Changing a minibinder against a ubiquitin-like domain

The target was a ubiquitin-like domain-containing protein from an unclassified Candidatus Epulonipiscium, possibly a single domain of it, and the starting design was a 70-residue minibinder. All structures and binding effects here came from computation rather than experiment.

Target sequence: MKPCEEIIVTIKIVDKGRDIDMELPTFMPWQELNFKILECLQDSMPEEYGSYCKLNAMYKGISLNDDATLASMGIWDGSIIWGTLEHKEEE

Starting binder sequence: SLEELARELFRRGKTSTEILAALRDYAREHGIANQIDLLIIAPDPDDPRGIKISTIDRVTGRIRVVKLRQ

The binder's first strand lay alongside a target strand, with L39 and I41 making backbone hydrogen bonds to target E23 and D21. Binder L38 and I40 reached into a hydrophobic patch formed by target M22, L24, I37 and C40, while binder D37 sat between target E32 and K36.

On one side of this pairing, the binder's second helix set L20 against target I8, D21 and M22, and its R24 and R28 formed salt bridges with target D77 and E6, respectively. On the other, binder S54, I56 and I63, from the second and third strands, gathered around C40 on a target helix. Each round changed the best design so far, called the incumbent.

1. S16P+I40K ranked far worse than the starting design. Binder S16 had rested against target D21, and I40 against target M22, I37 and C40, but the variant could not be placed reliably. Proline can disturb a helix, and lysine would bring a charge into a hydrophobic patch, so either change could have been responsible.

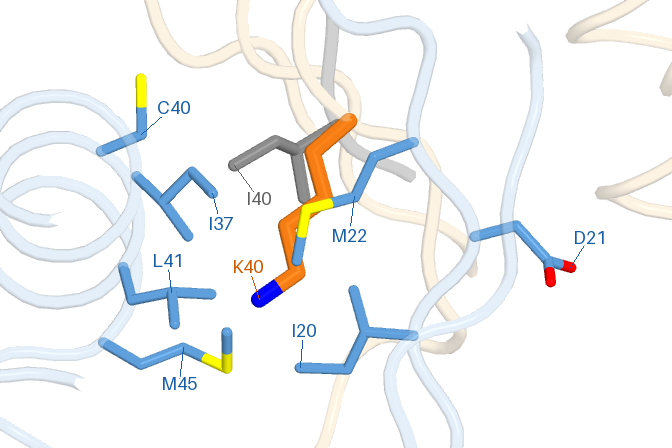
I40K near target M22, I37 and C40, overlaid on the earlier pose, with the old side chain gray, the new one orange and target residues blue. In every panel, a dashed line is a polar contact in that particular model; a bond that most other predictions lack is treated as absent in the text.

2. P43I+P45V brought a large predicted loss. Binder P43, in the first strand, had only grazed target M45, while P45 in the following loop had leaned on target M45 and E48. No dependable binding arrangement emerged without them. Proline restricts the backbone, so these residues may have held the loop in shape.

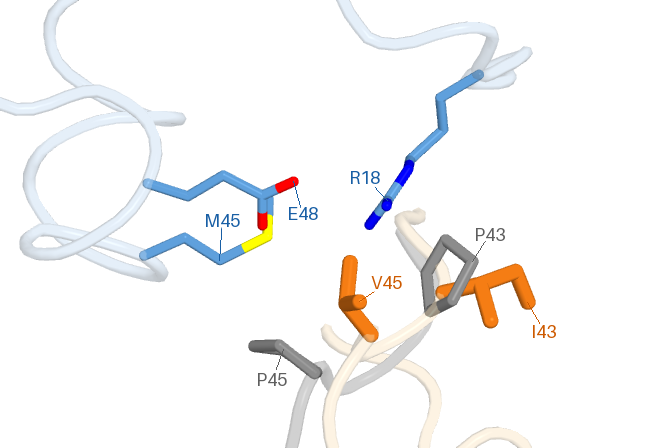
P43I+P45V with target R18, M45 and E48.

3. A21R left predicted binding about the same, and the starting design remained the incumbent. In the binder's second helix, alanine had scarcely reached target I8, whereas arginine lay against it. The fuller contact brought no evident benefit, perhaps because holding a flexible side chain still has its own cost.

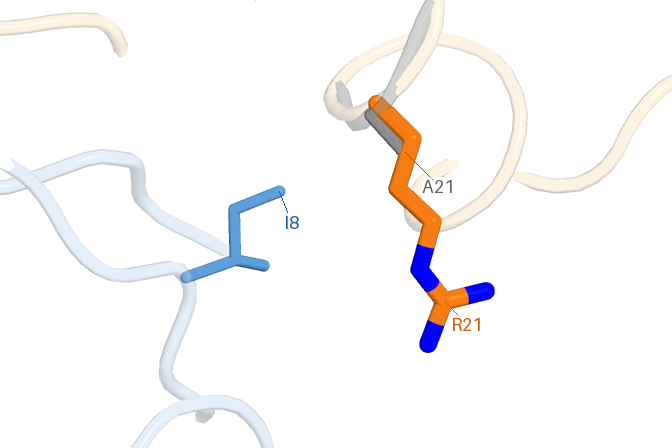
A21R beside target I8.

4. D37K was predicted to diminish binding sharply. The binder's aspartate had formed a salt bridge with target K36 while sitting near the negative target E32. Lysine reversed this, pairing with target E32 but approaching the positive K36, and it also pressed against target M28. One repulsion had replaced another, and the longer side chain may have been hard to accommodate.

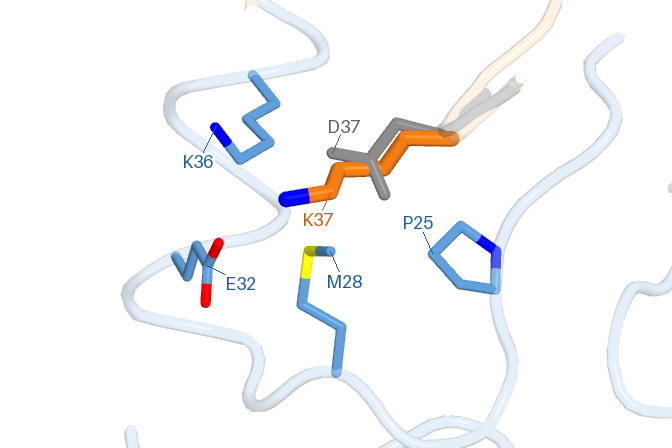
D37K among target P25, M28, E32 and K36.

5. A21G+I63L made a poorer predicted binder. Glycine, like alanine, only brushed target I8. In the third strand, leucine kept the contacts with target C40 and D43 but lost E39. Elsewhere, binder S54 gained a hydrogen bond to target S44, while binder L38, P45 and V65 lost their respective contacts with target I37, E48 and S44. A shifted sheet or a helix loosened by glycine could explain the result.

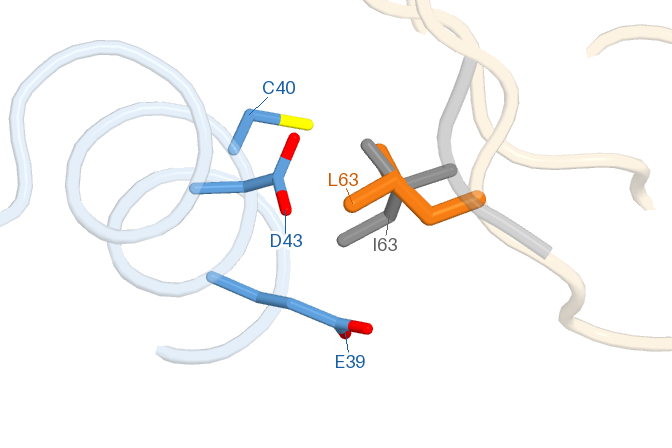
I63L with target E39, C40 and D43.

6. D37V gave a predicted gain and became the incumbent. Valine gave up the salt bridge to target K36 and only skimmed target P25, M28 and K36, while binder P45 lost contact with target E48. However, the repulsion from target E32 was gone. A compact, neutral residue that favors strands probably suited this spot between opposite charges better than aspartate or lysine had.

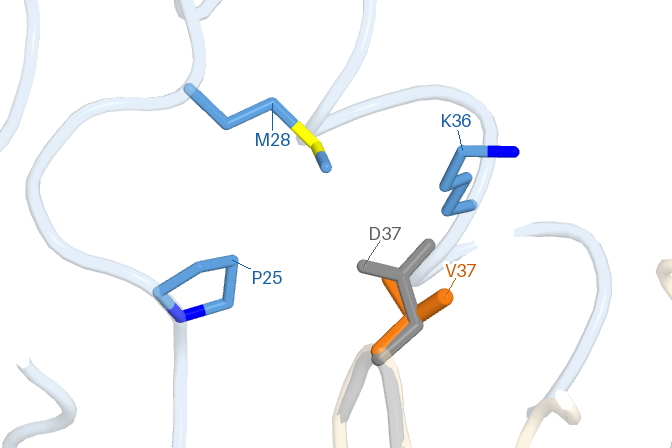
D37V near target P25, M28 and K36.

7. R24Y+A42I ranked worse than the new incumbent. In the second helix, tyrosine lay against target E6 and E23 but lacked arginine's contact with target I8 and salt bridge to D77. Binder R28 also lost its bridge to target E6. In the first strand, isoleucine added target L41 to alanine's contact with M45, while binder P45 came away from M45. The missing salt bridges were a plausible cause, though the changes were not separated.

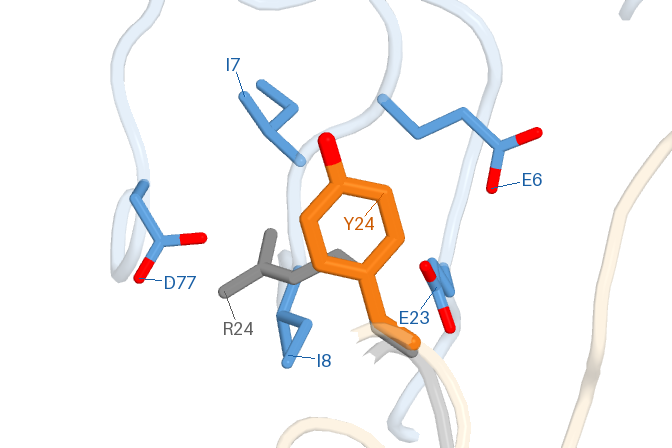
R24Y with target E6, I8, E23 and D77.

8. For V37F, the predicted effect was strongly negative. Phenylalanine settled against target P25, M28 and K36, which valine had hardly reached. Binder A42 also gained contact with target I20, and binder R58 a salt bridge to target E6. These added contacts did not explain the loss, but together with D37K the result suggested that binder position 37 tolerated bulk poorly.

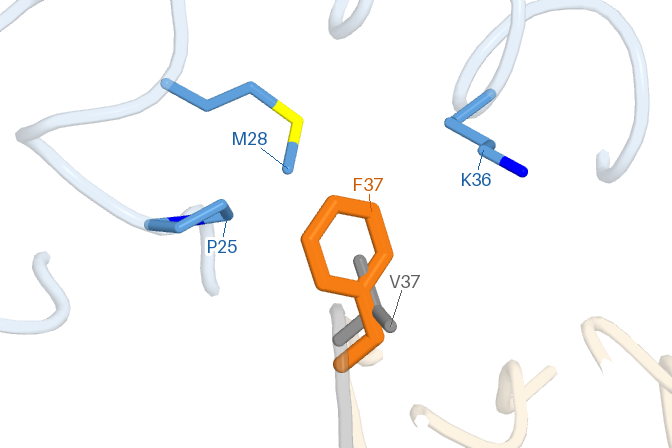
V37F beside target P25, M28 and K36.

9. V37Y+A42G was a much poorer predicted binder. Binder V37 had sat lightly on the target and A42 had contacted target M45, but the variant's placement was uncertain. Another large residue at position 37 fitted the suspected size limit, although glycine could also have weakened the first strand.

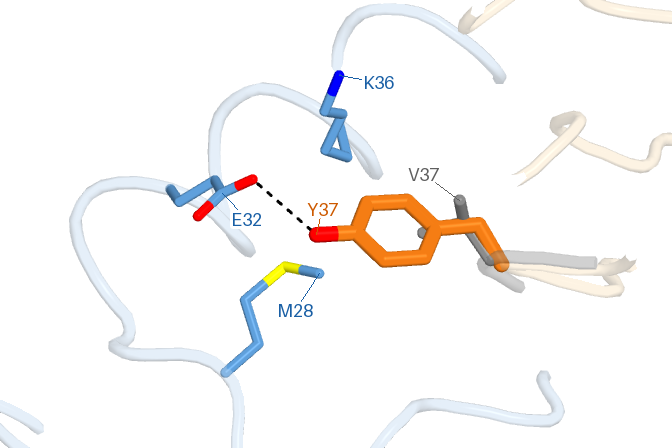
V37Y with target M28, E32 and K36.

10. R24Y+R28K was predicted to diminish binding. Tyrosine made a hydrogen bond to target E6 and kept contact with E23, but again lost target I8 and D77. Lysine, though still positive, did not maintain binder R28's salt bridge to target E6. Arginine's reach and broad charged tip may have mattered at either helix position.

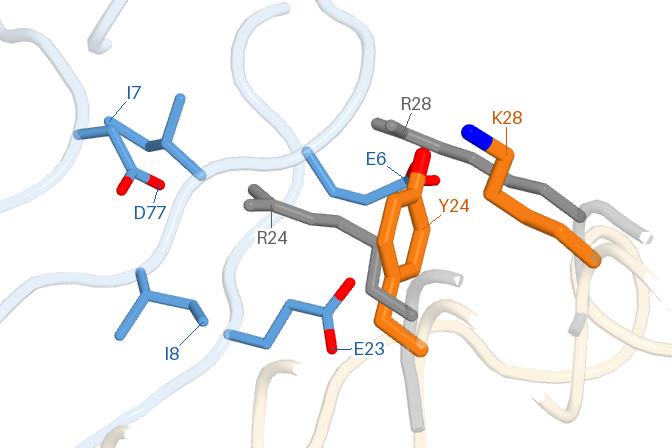
R24Y+R28K near target E6, I8, E23 and D77.

11. L20K+R24S produced a large predicted loss. Binder L20 had covered target I8, D21 and M22, and R24 had engaged target I8, E23 and D77. The variant yielded no trustworthy complex. Putting charge on a largely hydrophobic contact while shortening its neighbor probably undermined the second helix's hold.

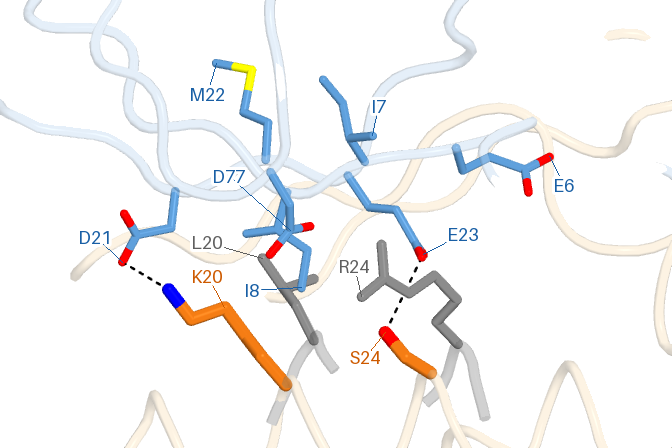
L20K+R24S with target I8, D21, M22, E23 and D77.

12. S54R ranked far worse. In the second strand, serine had nestled against target C40. Arginine kept that contact, reached target S44 and formed a salt bridge with target D43, but binder K52 lost its hydrogen bond to the backbone of target S44. The larger side chain may have disturbed the close fit between binder sheet and target helix.

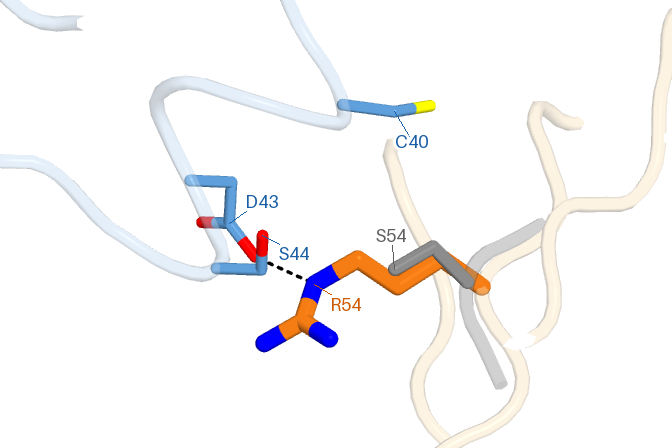
S54R beside target C40, D43 and S44.

13. L39K+I51S was predicted to boost binding, and both changes joined D37V in the incumbent. Lysine preserved leucine's backbone hydrogen bond and packing with target E23, then added a salt bridge to that same glutamate. Binder position 51, in the second strand, had no lasting target contact before or after. The new charge pair was an appealing explanation, but neither change was tested alone.

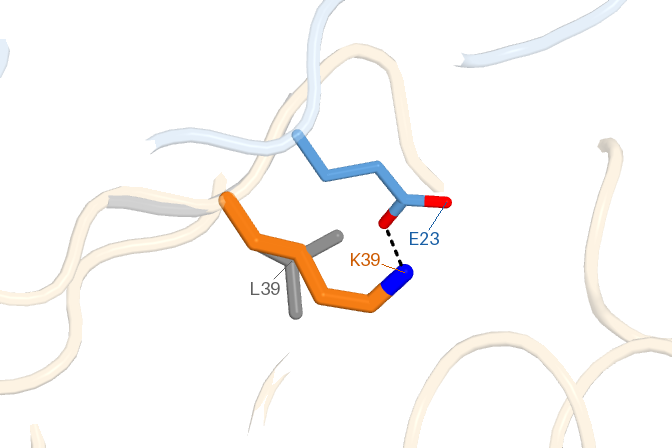
L39K with target E23.

14. R24N+I41K ranked far worse than this incumbent. Binder R24 had contacted target I8 and E23, bridged to D77 and now also hydrogen-bonded to the backbone of E6. Binder I41 had paired with the backbone of target D21. The variant's position could not be resolved with confidence. Asparagine lacks arginine's reach and charge, and lysine may have supported the strand less well than isoleucine.

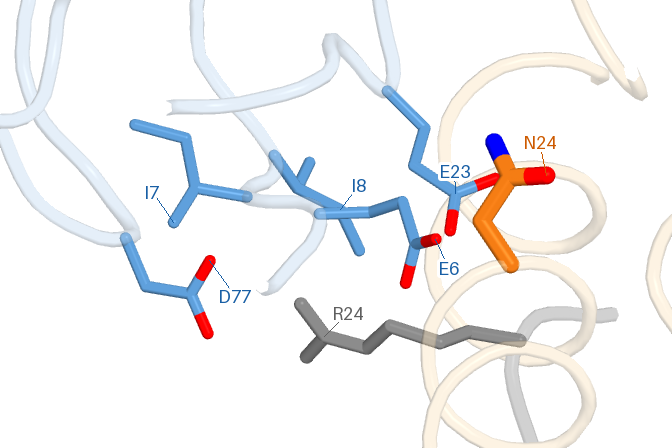
R24N overlaid on the earlier pose, near target E6, I8, E23 and D77.

15. P43R+D46R had a strongly negative predicted effect. Binder R43 only grazed target D19 and M45, adding little to proline's light touch, while loop position 46, previously unengaged, gained a salt bridge to target E47. Binder P45 traded target M45 for R18, binder R24 lost its hydrogen bond to target E6, and binder K39 lost its packing against target E23. Reshaping the loop region may have unsettled the wider interface.

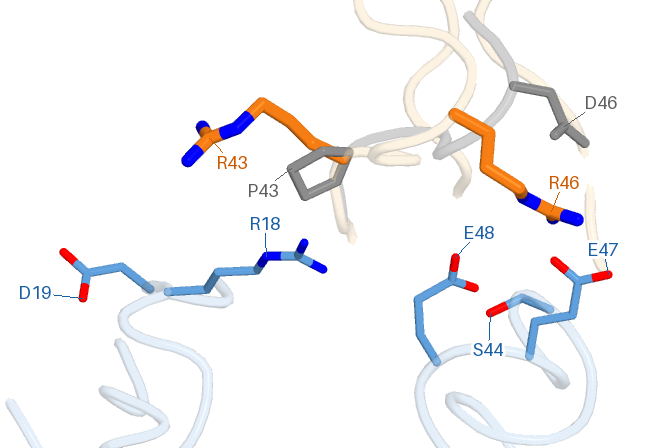
P43R+D46R with target R18, D19, S44, E47 and E48.

16. D57L led to a steep predicted loss. This second-strand aspartate had made no persistent contact with the target, yet the leucine variant had no reliable placement. The contacts offered no explanation, although the aspartate may have stabilized the binder's own fold near the following loop.

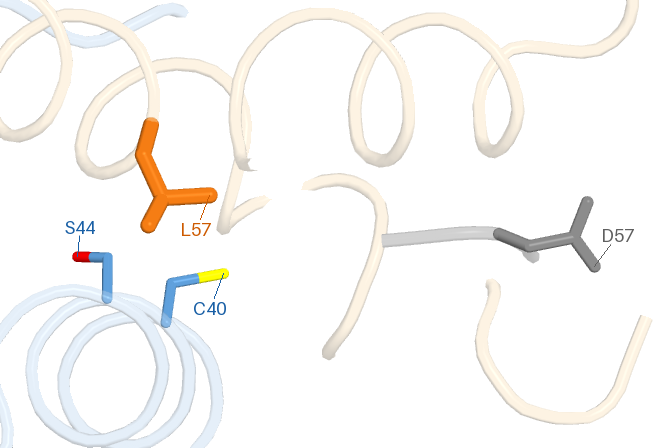
D57L overlaid on the earlier pose, with target C40 and S44.

17. T17I+D57L made a far poorer predicted binder. In the second helix, T17 had hydrogen-bonded to target D21, which isoleucine's side chain cannot do, and the variant's binding arrangement was again uncertain. Because D57L alone had caused a large drop, this round said little about T17I.

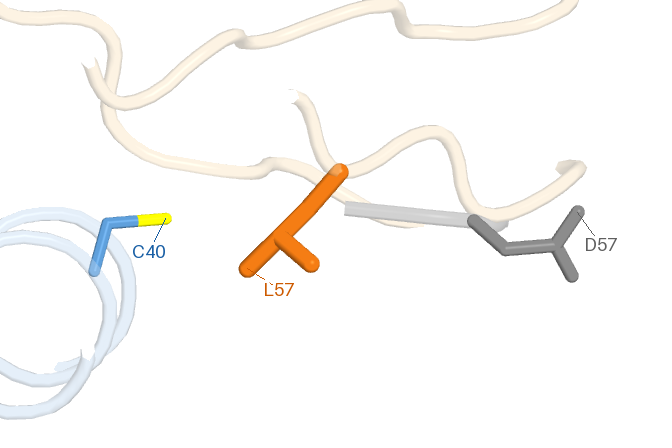
D57L overlaid on the earlier pose, with target C40.

18. L38F+I40F was predicted to diminish binding greatly. Binder F38 retained target L24 and K36 and added I37 and C40. Binder F40 kept target M22 and C40 but exchanged I37 for I20 and L41. Meanwhile, binder P45 parted from target M45, and binder S54 from target C40. Two rigid rings may have been too bulky for this patch, despite being hydrophobic.

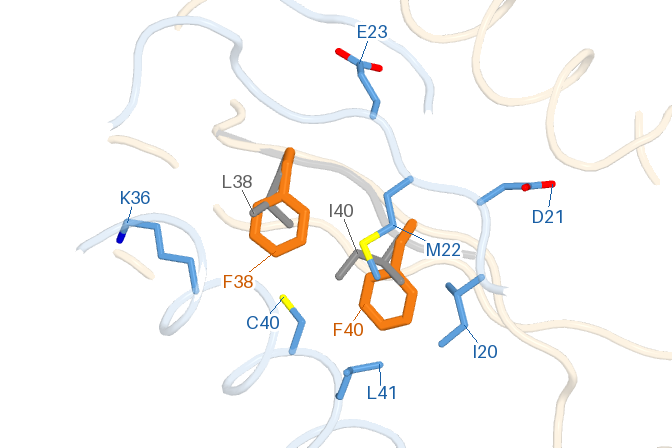
L38F+I40F among target I20, M22, K36, C40 and L41.

19. S54L+R58Y ranked far worse. Leucine added target S44 to serine's contact with C40, and tyrosine met target M28 from a loop position that had been unengaged. However, binder R24 lost its hydrogen bond to target E6, and binder I40 and I56 lost target I37 and K36, respectively. Crowding at binder position 54 would agree with S54R, though tyrosine may have contributed.

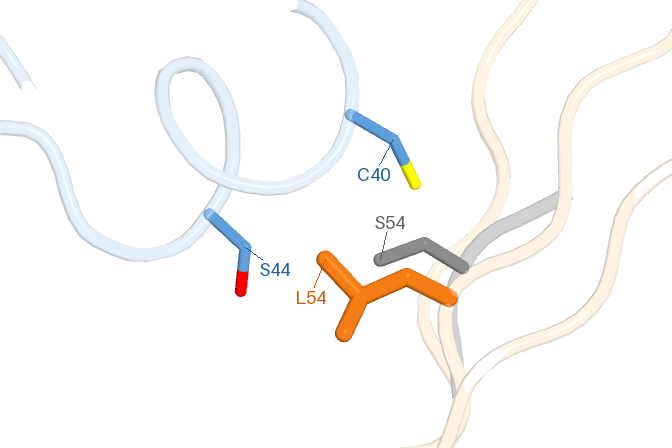
S54L beside target C40 and S44.

The best design was the incumbent from round 13, carrying D37V+L39K+I51S. It ranked far better than the starting design, and its interface was predicted with confidence.

Final binder sequence: SLEELARELFRRGKTSTEILAALRDYAREHGIANQIVLKIIAPDPDDPRGSKISTIDRVTGRIRVVKLRQ

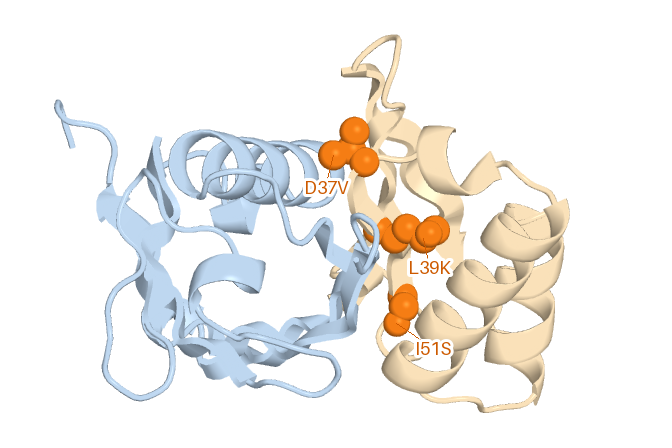
The final complex, with the target pale blue, the binder pale orange and the side chains of D37V, L39K and I51S as orange spheres.

For this target, the predictions favored a binder strand paired through positions 39 and 41 with target E23 and D21, with aliphatic side chains at binder 20, 38 and 40 covering the hydrophobic surface nearby. They preferred compact, neutral valine at binder 37. Lysine at binder 39, facing target E23, was favored in combination with serine at 51. On the flanks, the best design kept arginines at 24 and 28 for target D77 and E6, a small S54 beside I56 and I63 around target C40, and K52 reaching the backbone of target S44.

The predictions argued against large side chains at binder 37 and 54, and against leucine in place of binder D57. Less directly, paired changes cautioned against charge at binder 20 or 40, rings at both 38 and 40, and replacing binder R24 or the prolines at 43 and 45. An extra contact or salt bridge was often not enough for a predicted gain, especially when contacts elsewhere were lost.